Designing a minibinder against a SufBD core domain

A phenylalanine sits on one of the target's β-strands, an aromatic ring among mostly smaller side chains. It belongs to the SUF system FeS cluster assembly SufBD core domain-containing protein from Eubacteriales. What should a 71-residue minibinder place against this ring and the surface around it?

Target sequence: MDTAQIGGIDDTKRYTKFVCGAGAEAVITERLMTDGDQKATSEMDIILDGEDSKGRVISRSVAKGNSSQLFYPRMTGNTKCFGHVQCDSIIMGSAKIRSIPEIAANSTEAQLIHEAAIGKIAGDQLLKLETLGLTEEEAEDRILKGFLA

Starting design: NVLEIEYKNGTIFIFIGKKMPPLFYFEDKKGNIKLIYKGEINEFEEKKNYVIKIFKDKIKIFVKDKLIFEN

Folding the sequences together gives this model.
């Protein structure tokens, strides 16, 4: 999927809104793979609106070729709550991934955490698999399947 | 693109792709899976939003401001 328009006038982003009420607990996981010249934008609002709500967002993405991805997770804590956004990515070739998290703690009792990790497939991992008889493509595919599983 | 939403009564899976309708599935705690929504092709090209409201004991999913699933 290249893009989806969500609310913006000159914007083609996908948009999803999550609202967590009192005592609600949710884990939201997004998995995305892009390749070639694909472009994907995902925009997400996670609103922890009720007391003792807990929300975790996990984004796992792989961008290959010349593709690009843009991820806008916005987490808002409006009361006593716990929120965690974790964005993990693998970038291959000339691809690009940008994650732009926004965290708004509107209560002193809101505990909101953001973590991110971006990696590239290391050449020595590829060499080891190729030494065992895998082609470069097979080696890359095996590493990516493990990451996305 | 796949979104998974785990909550008290199970898991919602949302599959989104170019030139395919968005598909929402519900998996209960026993592992039974059912289709709960099939959108229109290129639905995300409109200025429409999915809103998911999560409560202590249930989830409500809205598409184009209409409730399509509550469990």
């Amino acid at each position: 999927m290249d893009t989806a328009q969500i609310g913006g006038i000159d914007d083609t982003k996908r948009y999803t809104k999550f609202v967590c009420g009192a005592g609600a607990e949710a884990v939201i996981t997004e998995r995305l793979m892009t390749d070639g010249d694909q472009k994907a934008t995902s925009e997400m609002d996670i609103i922890l609106d009720g007391e003792d709500s807990k929300g975790r967002v996990i984004s796992r993405s792989v961008a290959k070729g010349n593709s690009s991805q843009l991820f806008y997770p916005r987490m808002t804590g409006n009361t006593k709550c716990f929120g965690h956004v974790q964005c993990d990515s693998i970038i291959m070739g000339s691809a690009k991934i940008r994650s732009i998290p926004e965290i708004a703690a509107n209560s002193t009792e809101a505990q909101l955490i953001h973590e991110a990790a971006i990696g590239k497939i290391a050449g020595d991992q590829l060499l080891k698999l190729e030494t065992l008889g895998l082609t470069e493509e097979e080696a890359e595919d095996r590493i990516l399947k493990g990451f996305l599983a | 693109n796949v979104l998974e939403i785990e909550y008290k009564n199970g898991t919602i899976f949302i599959f989104i792709g170019k030139k395919m309708p968005p598909l929402f599935y519900f998996e209960d705690k026993k592992g039974n899976i059912k289709l709960i929504y099939k959108g229109e092709i290129n639905e995300f090209e409109e200025k429409k939003n999915y809103v998911i409201k999560i409560f202590k004991d249930k989830i409500k999913i809205f598409v184009k401001d209409k409730l399509i699933f509550e469990n």

Every structure and binding outcome here is computed rather than measured. The starting binder pairs with the target through backbone hydrogen bonds, its first strand with target V27, T29 and R31, and its fifth with target K17, V19 and G21. Binder I5 and I52 rest against the phenylalanine, F18. Each trial alters the working design, meaning the best so far, and is compared with it. Changes always refer to binder residues.

What happens when I52E puts a glutamate in the fifth strand?

Result: The change is predicted to weaken binding greatly and is dropped. Binder I52 touches target F18 while its backbone bonds to target K17 and V19. The variant cannot be placed reliably on the target, so its contacts are unknown. A likely cause is the cost of taking a charged group out of water to lie beside a nonpolar ring.

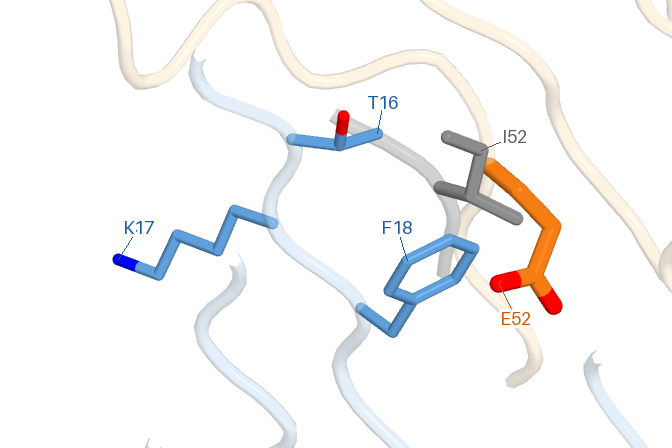
I52E, laid onto the earlier design's pose near target T16, K17 and F18, with the old side chain gray, the new one orange and target residues blue. Here and below, any dashes link polar atoms that lie close in one sampled model; the description keeps to bonds found in a majority of the models.

How about K18S, which swaps a loop lysine for a small, uncharged serine?

Result: K18S is predicted to strengthen binding and joins the working design. Neither residue holds a steady contact with the target, so the contacts leave the gain unexplained.

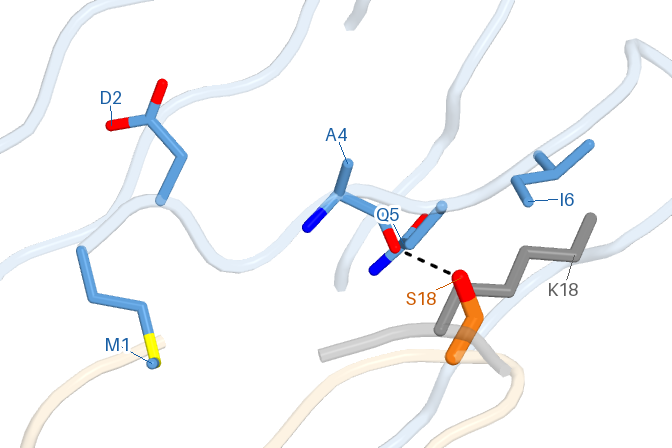
K18S with target M1, D2, A4, Q5 and I6.

What does I16T do in the second strand?

Result: It is predicted to strengthen binding, and we keep it. The isoleucine leans on target R14, whereas the threonine hydrogen-bonds to target T12 and R14, suggesting that this polar patch rewards hydrogen bonding. Elsewhere, binder N1 gains bonds to target G7 and M33, and binder F15 meets target I6, which may also contribute.

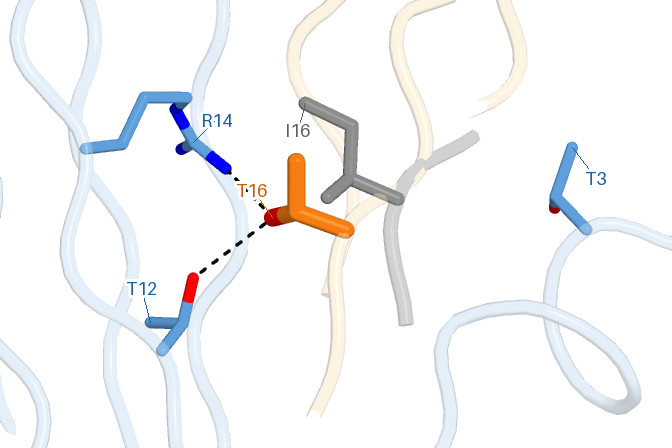
I16T with target T3, T12 and R14.

Suppose G17N gives the neighboring loop glycine a side chain: what follows?

Result: Predicted binding is about the same, so glycine stays. It only grazes target D10 and D11, and the asparagine only grazes target G8. A backbone bond from binder S18 and a salt bridge from binder K47 disappear at no evident cost.

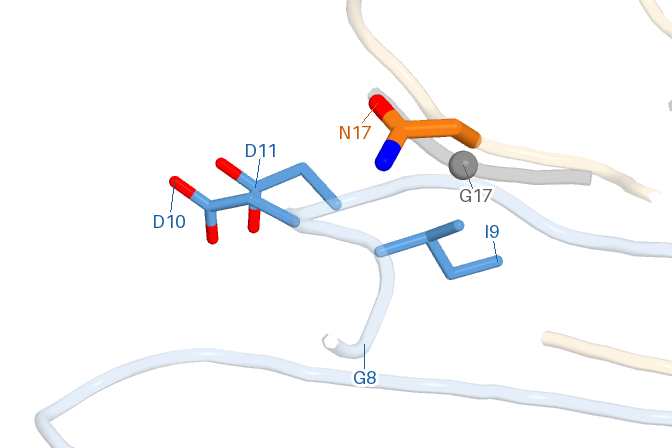
G17N with target G8, I9, D10 and D11.

Does it matter if K48M takes the charge off a loop residue?

Result: The change is predicted to make little difference and is set aside. The lysine lies against target Y15, while the methionine lies against target R14 and forms backbone bonds with target K13 and Y15. Losses elsewhere, including binder I54's contact with target A24, may offset these additions.

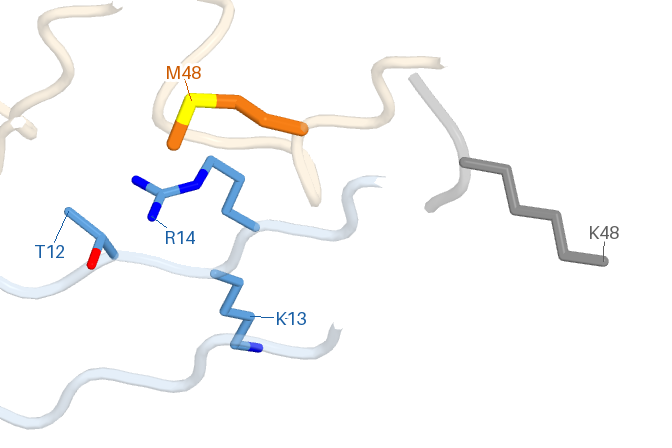
K48M with target T12, K13 and R14, the old binder laid onto the new pose.

In the first strand, what would you expect of E4V?

Result: Modelled binding holds roughly steady, and glutamate remains. Valine loses the salt bridge to target R31 but keeps the backbone bond to target T29. Salt bridges often contribute little when water competes for both partners, as may happen here.

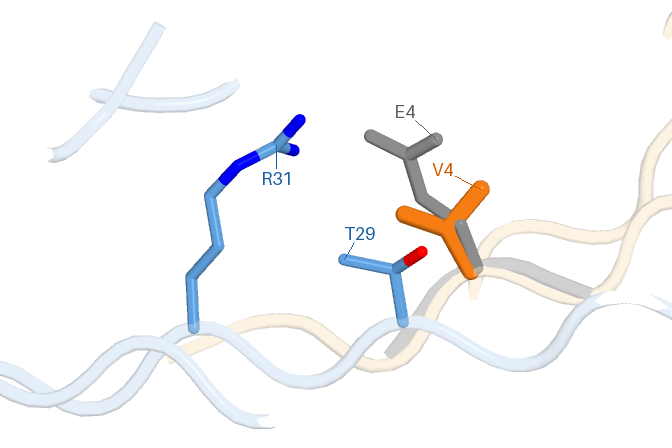
E4V with target T29 and R31.

What if Y7E, F15N and I54M arrive together?

Result: The combination is predicted to weaken binding sharply and is discarded. Position 7 goes from brushing target E25 to resting on target A26. Position 15 gives up target T3 and I6 for a faint touch on target Q5. Methionine at 54 keeps its backbone bonds and its contact with target A26, but trades target C20 and A24 for F18. Lost nonpolar packing is a plausible cause, though no single change can be blamed.

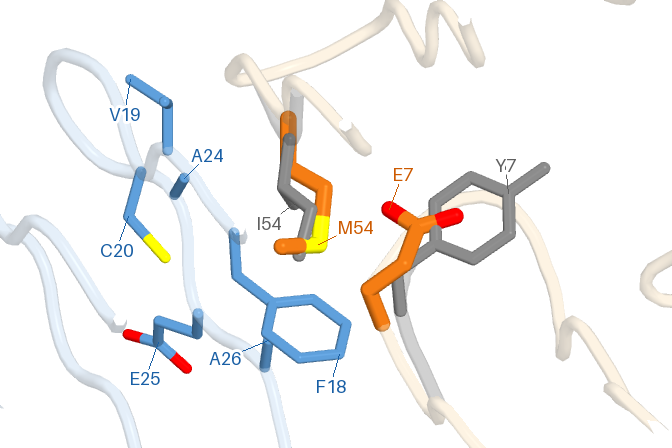
I54M and Y7E with target F18, V19, C20, A24, E25 and A26.

How does the fifth strand respond to V51D?

Result: Binding is predicted to stay much as it is, and valine is retained. Both residues scarcely reach target K17. Neighboring side chains on a strand point to opposite faces, which probably explains why a charge is tolerated at binder position 51 but not at 52.

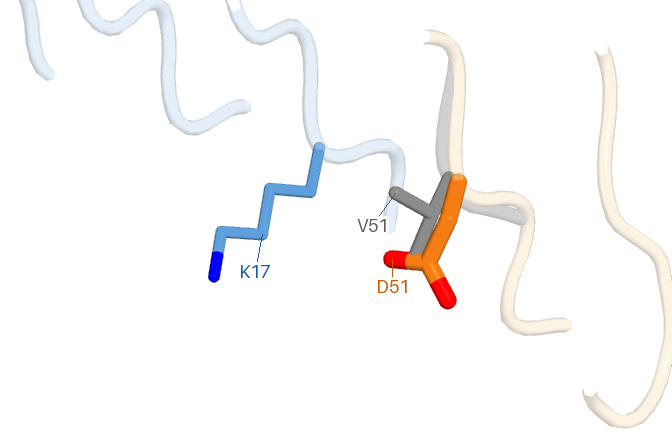
V51D with target K17.

And the same substitution in the first strand, V2D?

Result: No clear shift in binding is predicted, so the working design stands. Aspartate preserves valine's backbone bond and packing with target R31 and adds a salt bridge to it. As with E4V, pairing a charge with this arginine seems to count for little.

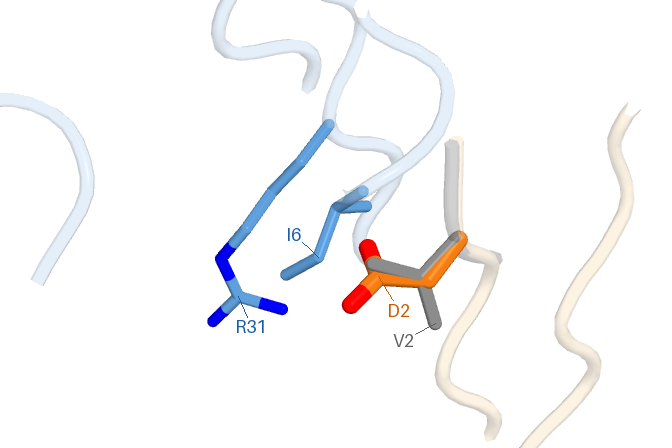
V2D with target I6 and R31.

Back at position 52, what does I52T bring?

Result: Threonine is predicted to leave binding about level and is not adopted. It loses the contact with target T16 but still touches target F18 and bonds to the backbone of target K17 and V19. Uncharged and β-branched like isoleucine, it apparently fits where glutamate does not.

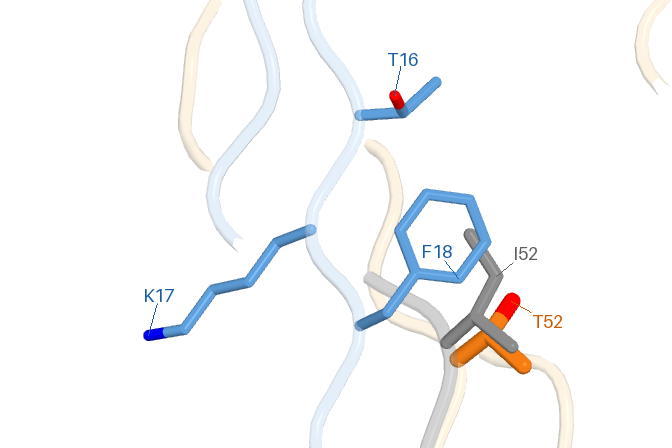
I52T with target T16, K17 and F18.

What comes of a small polar residue at position 4, through E4S?

Result: Predicted binding hardly moves, and we keep glutamate. The salt bridge to target R31 goes, and the backbone bond to target T29 persists. With glutamate, valine and serine faring alike, the backbone appears to do the work here.

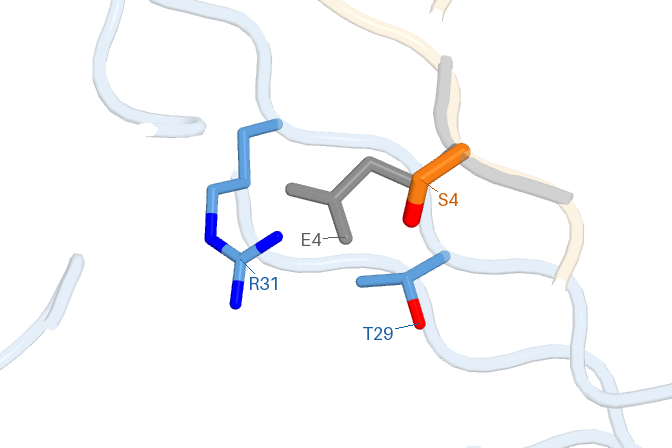
E4S with target T29 and R31.

Where do N1S, K48D and Y50L, made together, take us?

Result: The set is predicted to strengthen binding, and all three enter the working design. Position 1 stays against target L32 but exchanges hydrogen bonds to target G7, D10 and M33 for bonding to target R14. Position 48 loosens from target Y15. Leucine at 50 leaves target R14 while keeping the tyrosine's contact with target T16 and backbone bond to target K17. Binder L3 also reaches target F18, and binder F44 gains a backbone bond to target Y15. The credit belongs to the group, since no trial isolates these changes.

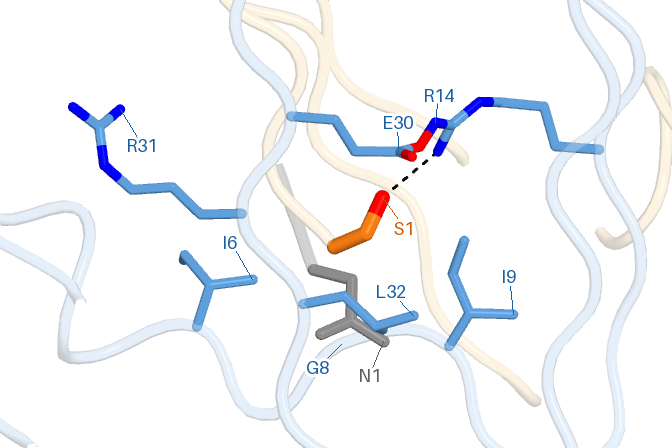
N1S with target I6, G8, I9, R14, E30, R31 and L32.

What is the effect of I54H, a histidine in the fifth strand?

Result: It is predicted to weaken binding severely and is rejected. Isoleucine nestles among target C20, A24 and A26. Histidine retains the backbone pairing and the A24 contact, reaches target F18 and bonds to the backbone of target E25, but leaves C20 and A26. Binder L3 also loses target F18. A flat, polar ring probably fills this nonpolar patch poorly, whatever hydrogen bond it adds.

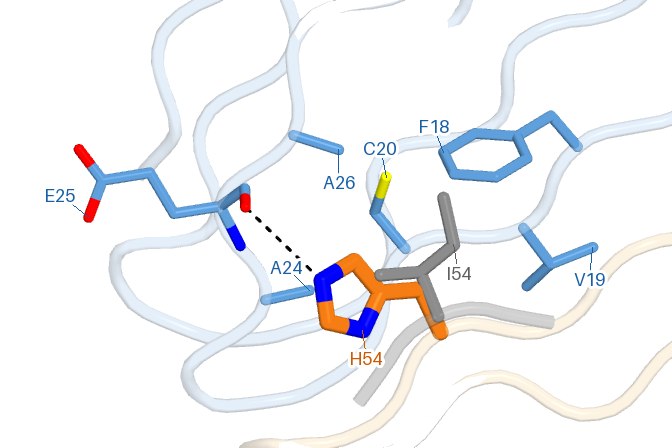
I54H with target F18, V19, C20, A24, E25 and A26.

What happens when E46D shortens an acidic loop residue?

Result: Computed binding is essentially unchanged, and glutamate stays. Either side chain carries the same charge and merely brushes target Y15.

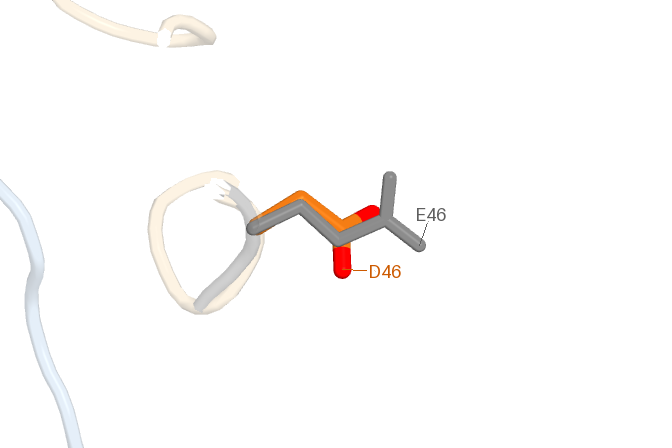
E46D, with no target residue close enough to be drawn.

How does T16W, with its large ring system, compare with threonine?

Result: The two are predicted to bind about equally, so threonine remains. Tryptophan lies against target R14 and T16 and bonds to R14 through its own backbone. Both residues hydrogen-bond to that arginine, unlike the original isoleucine, so the bond may matter more than size.

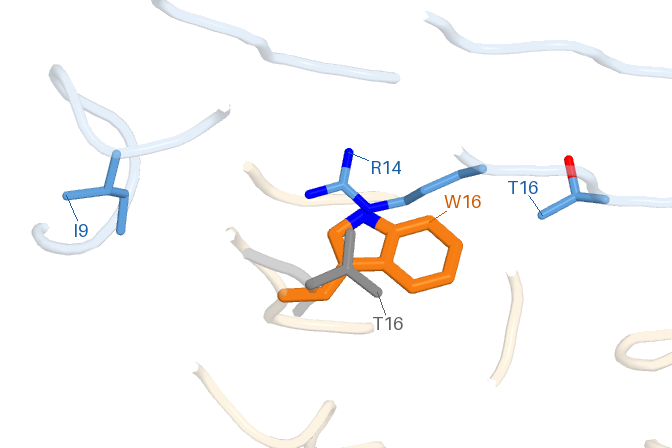
T16W with target I9, R14 and T16.

What about Y25I, in the third strand?

Result: The predicted effect on binding is negligible, and tyrosine is kept. Neither residue has a lasting contact with the target, and new contacts between binder S18 and target D11 bring no evident benefit.

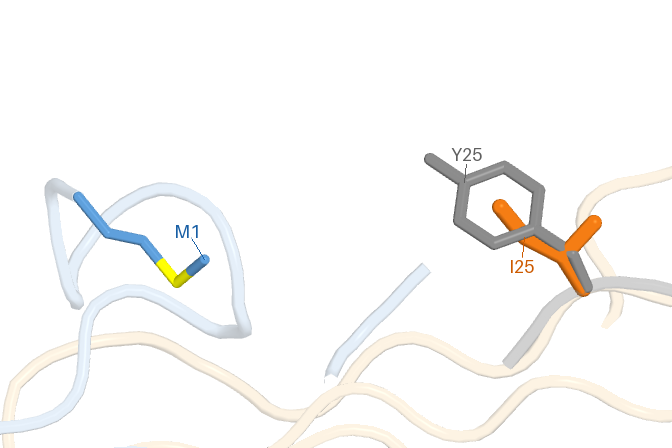
Y25I with target M1.

What do I5F, G17N and K56Y do as a group?

Result: Together they are predicted to weaken binding, and none is carried forward. Position 5 still touches target F18 and I28, position 56 still touches target G23, and the new asparagine meets target D10. G17N alone was neutral in an earlier design, which points tentatively to the other two. Phenylalanine might crowd its neighbors, but the contacts do not settle the cause.

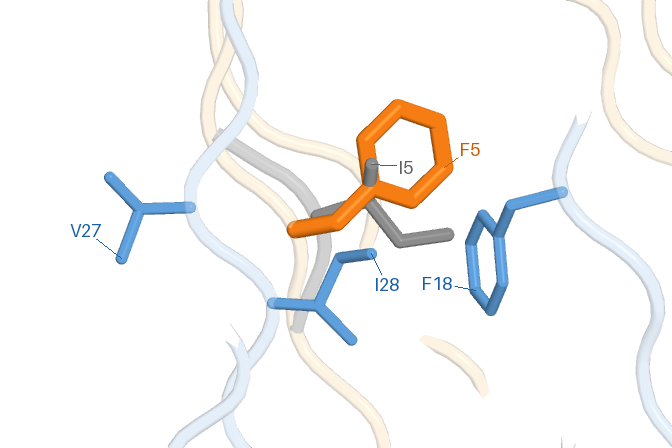
I5F with target F18, V27 and I28.

What follows when F13Y adds a hydroxyl in the second strand?

Result: Binding is expected to be much the same, so phenylalanine stays. Neither ring engages the target consistently.

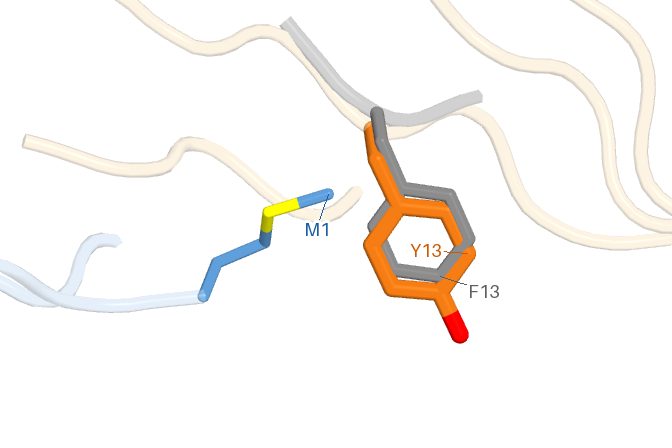
F13Y with target M1.

How does reversing a loop charge with K47E play out?

Result: The reversal is predicted neither to strengthen nor to weaken binding appreciably, and lysine is retained. Both residues rest on target Y15. Lysine sits near the positive target R74 and glutamate near the negative target E43, so one repulsion seems to replace another.

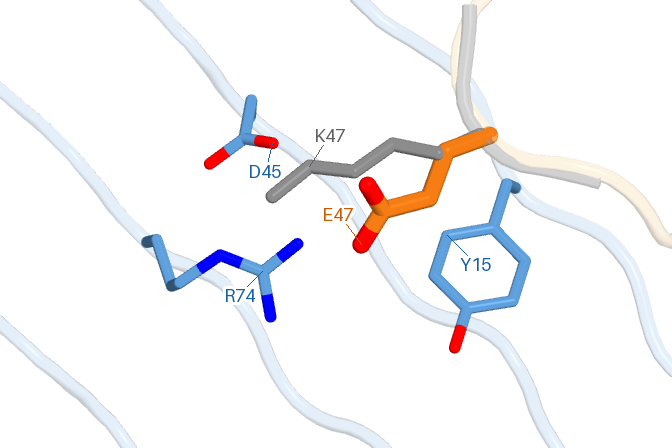
K47E with target Y15, D45 and R74.

The best design overall carries N1S, I16T, K18S, K48D and Y50L. Its modelled interface is confident, and it is predicted to bind far more strongly than the start.

Final design: SVLEIEYKNGTIFIFTGSKMPPLFYFEDKKGNIKLIYKGEINEFEEKDNLVIKIFKDKIKIFVKDKLIFEN

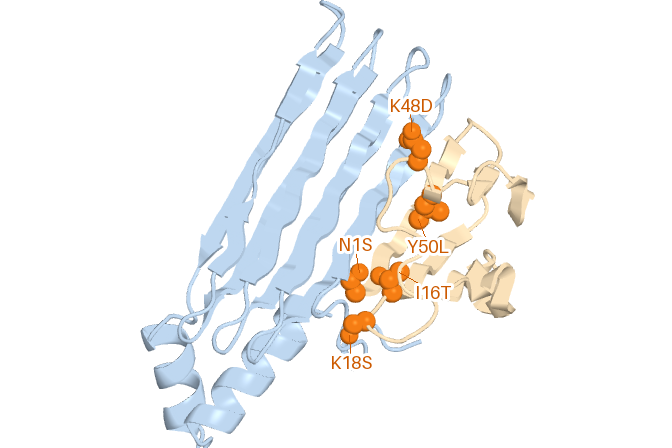
The whole final complex, with the target pale blue, the binder pale orange and side chains that differ from the start as orange spheres.

So what does this target want? The predictions favor backbone pairing along two binder strands: positions 2, 4 and 6 with target R31, T29 and V27, and positions 50, 52 and 54 with target K17, V19 and G21. Aliphatic side chains accompany that pairing, with binder L3, I5 and I52 around target F18, binder L50 on target T16, and binder I54 among target C20, A24 and A26. Position 52 also accepts threonine. At binder position 16 the predictions favor a residue that hydrogen-bonds to target R14, a partner that binder S1 shares.

They argue against a negative charge at position 52 or histidine at 54. Methionine at 54 and phenylalanine at 5 deserve caution, though each appears only in a combination. Salt bridges to target R31 make little predicted difference, so preserving the paired strands and their nonpolar packing comes first.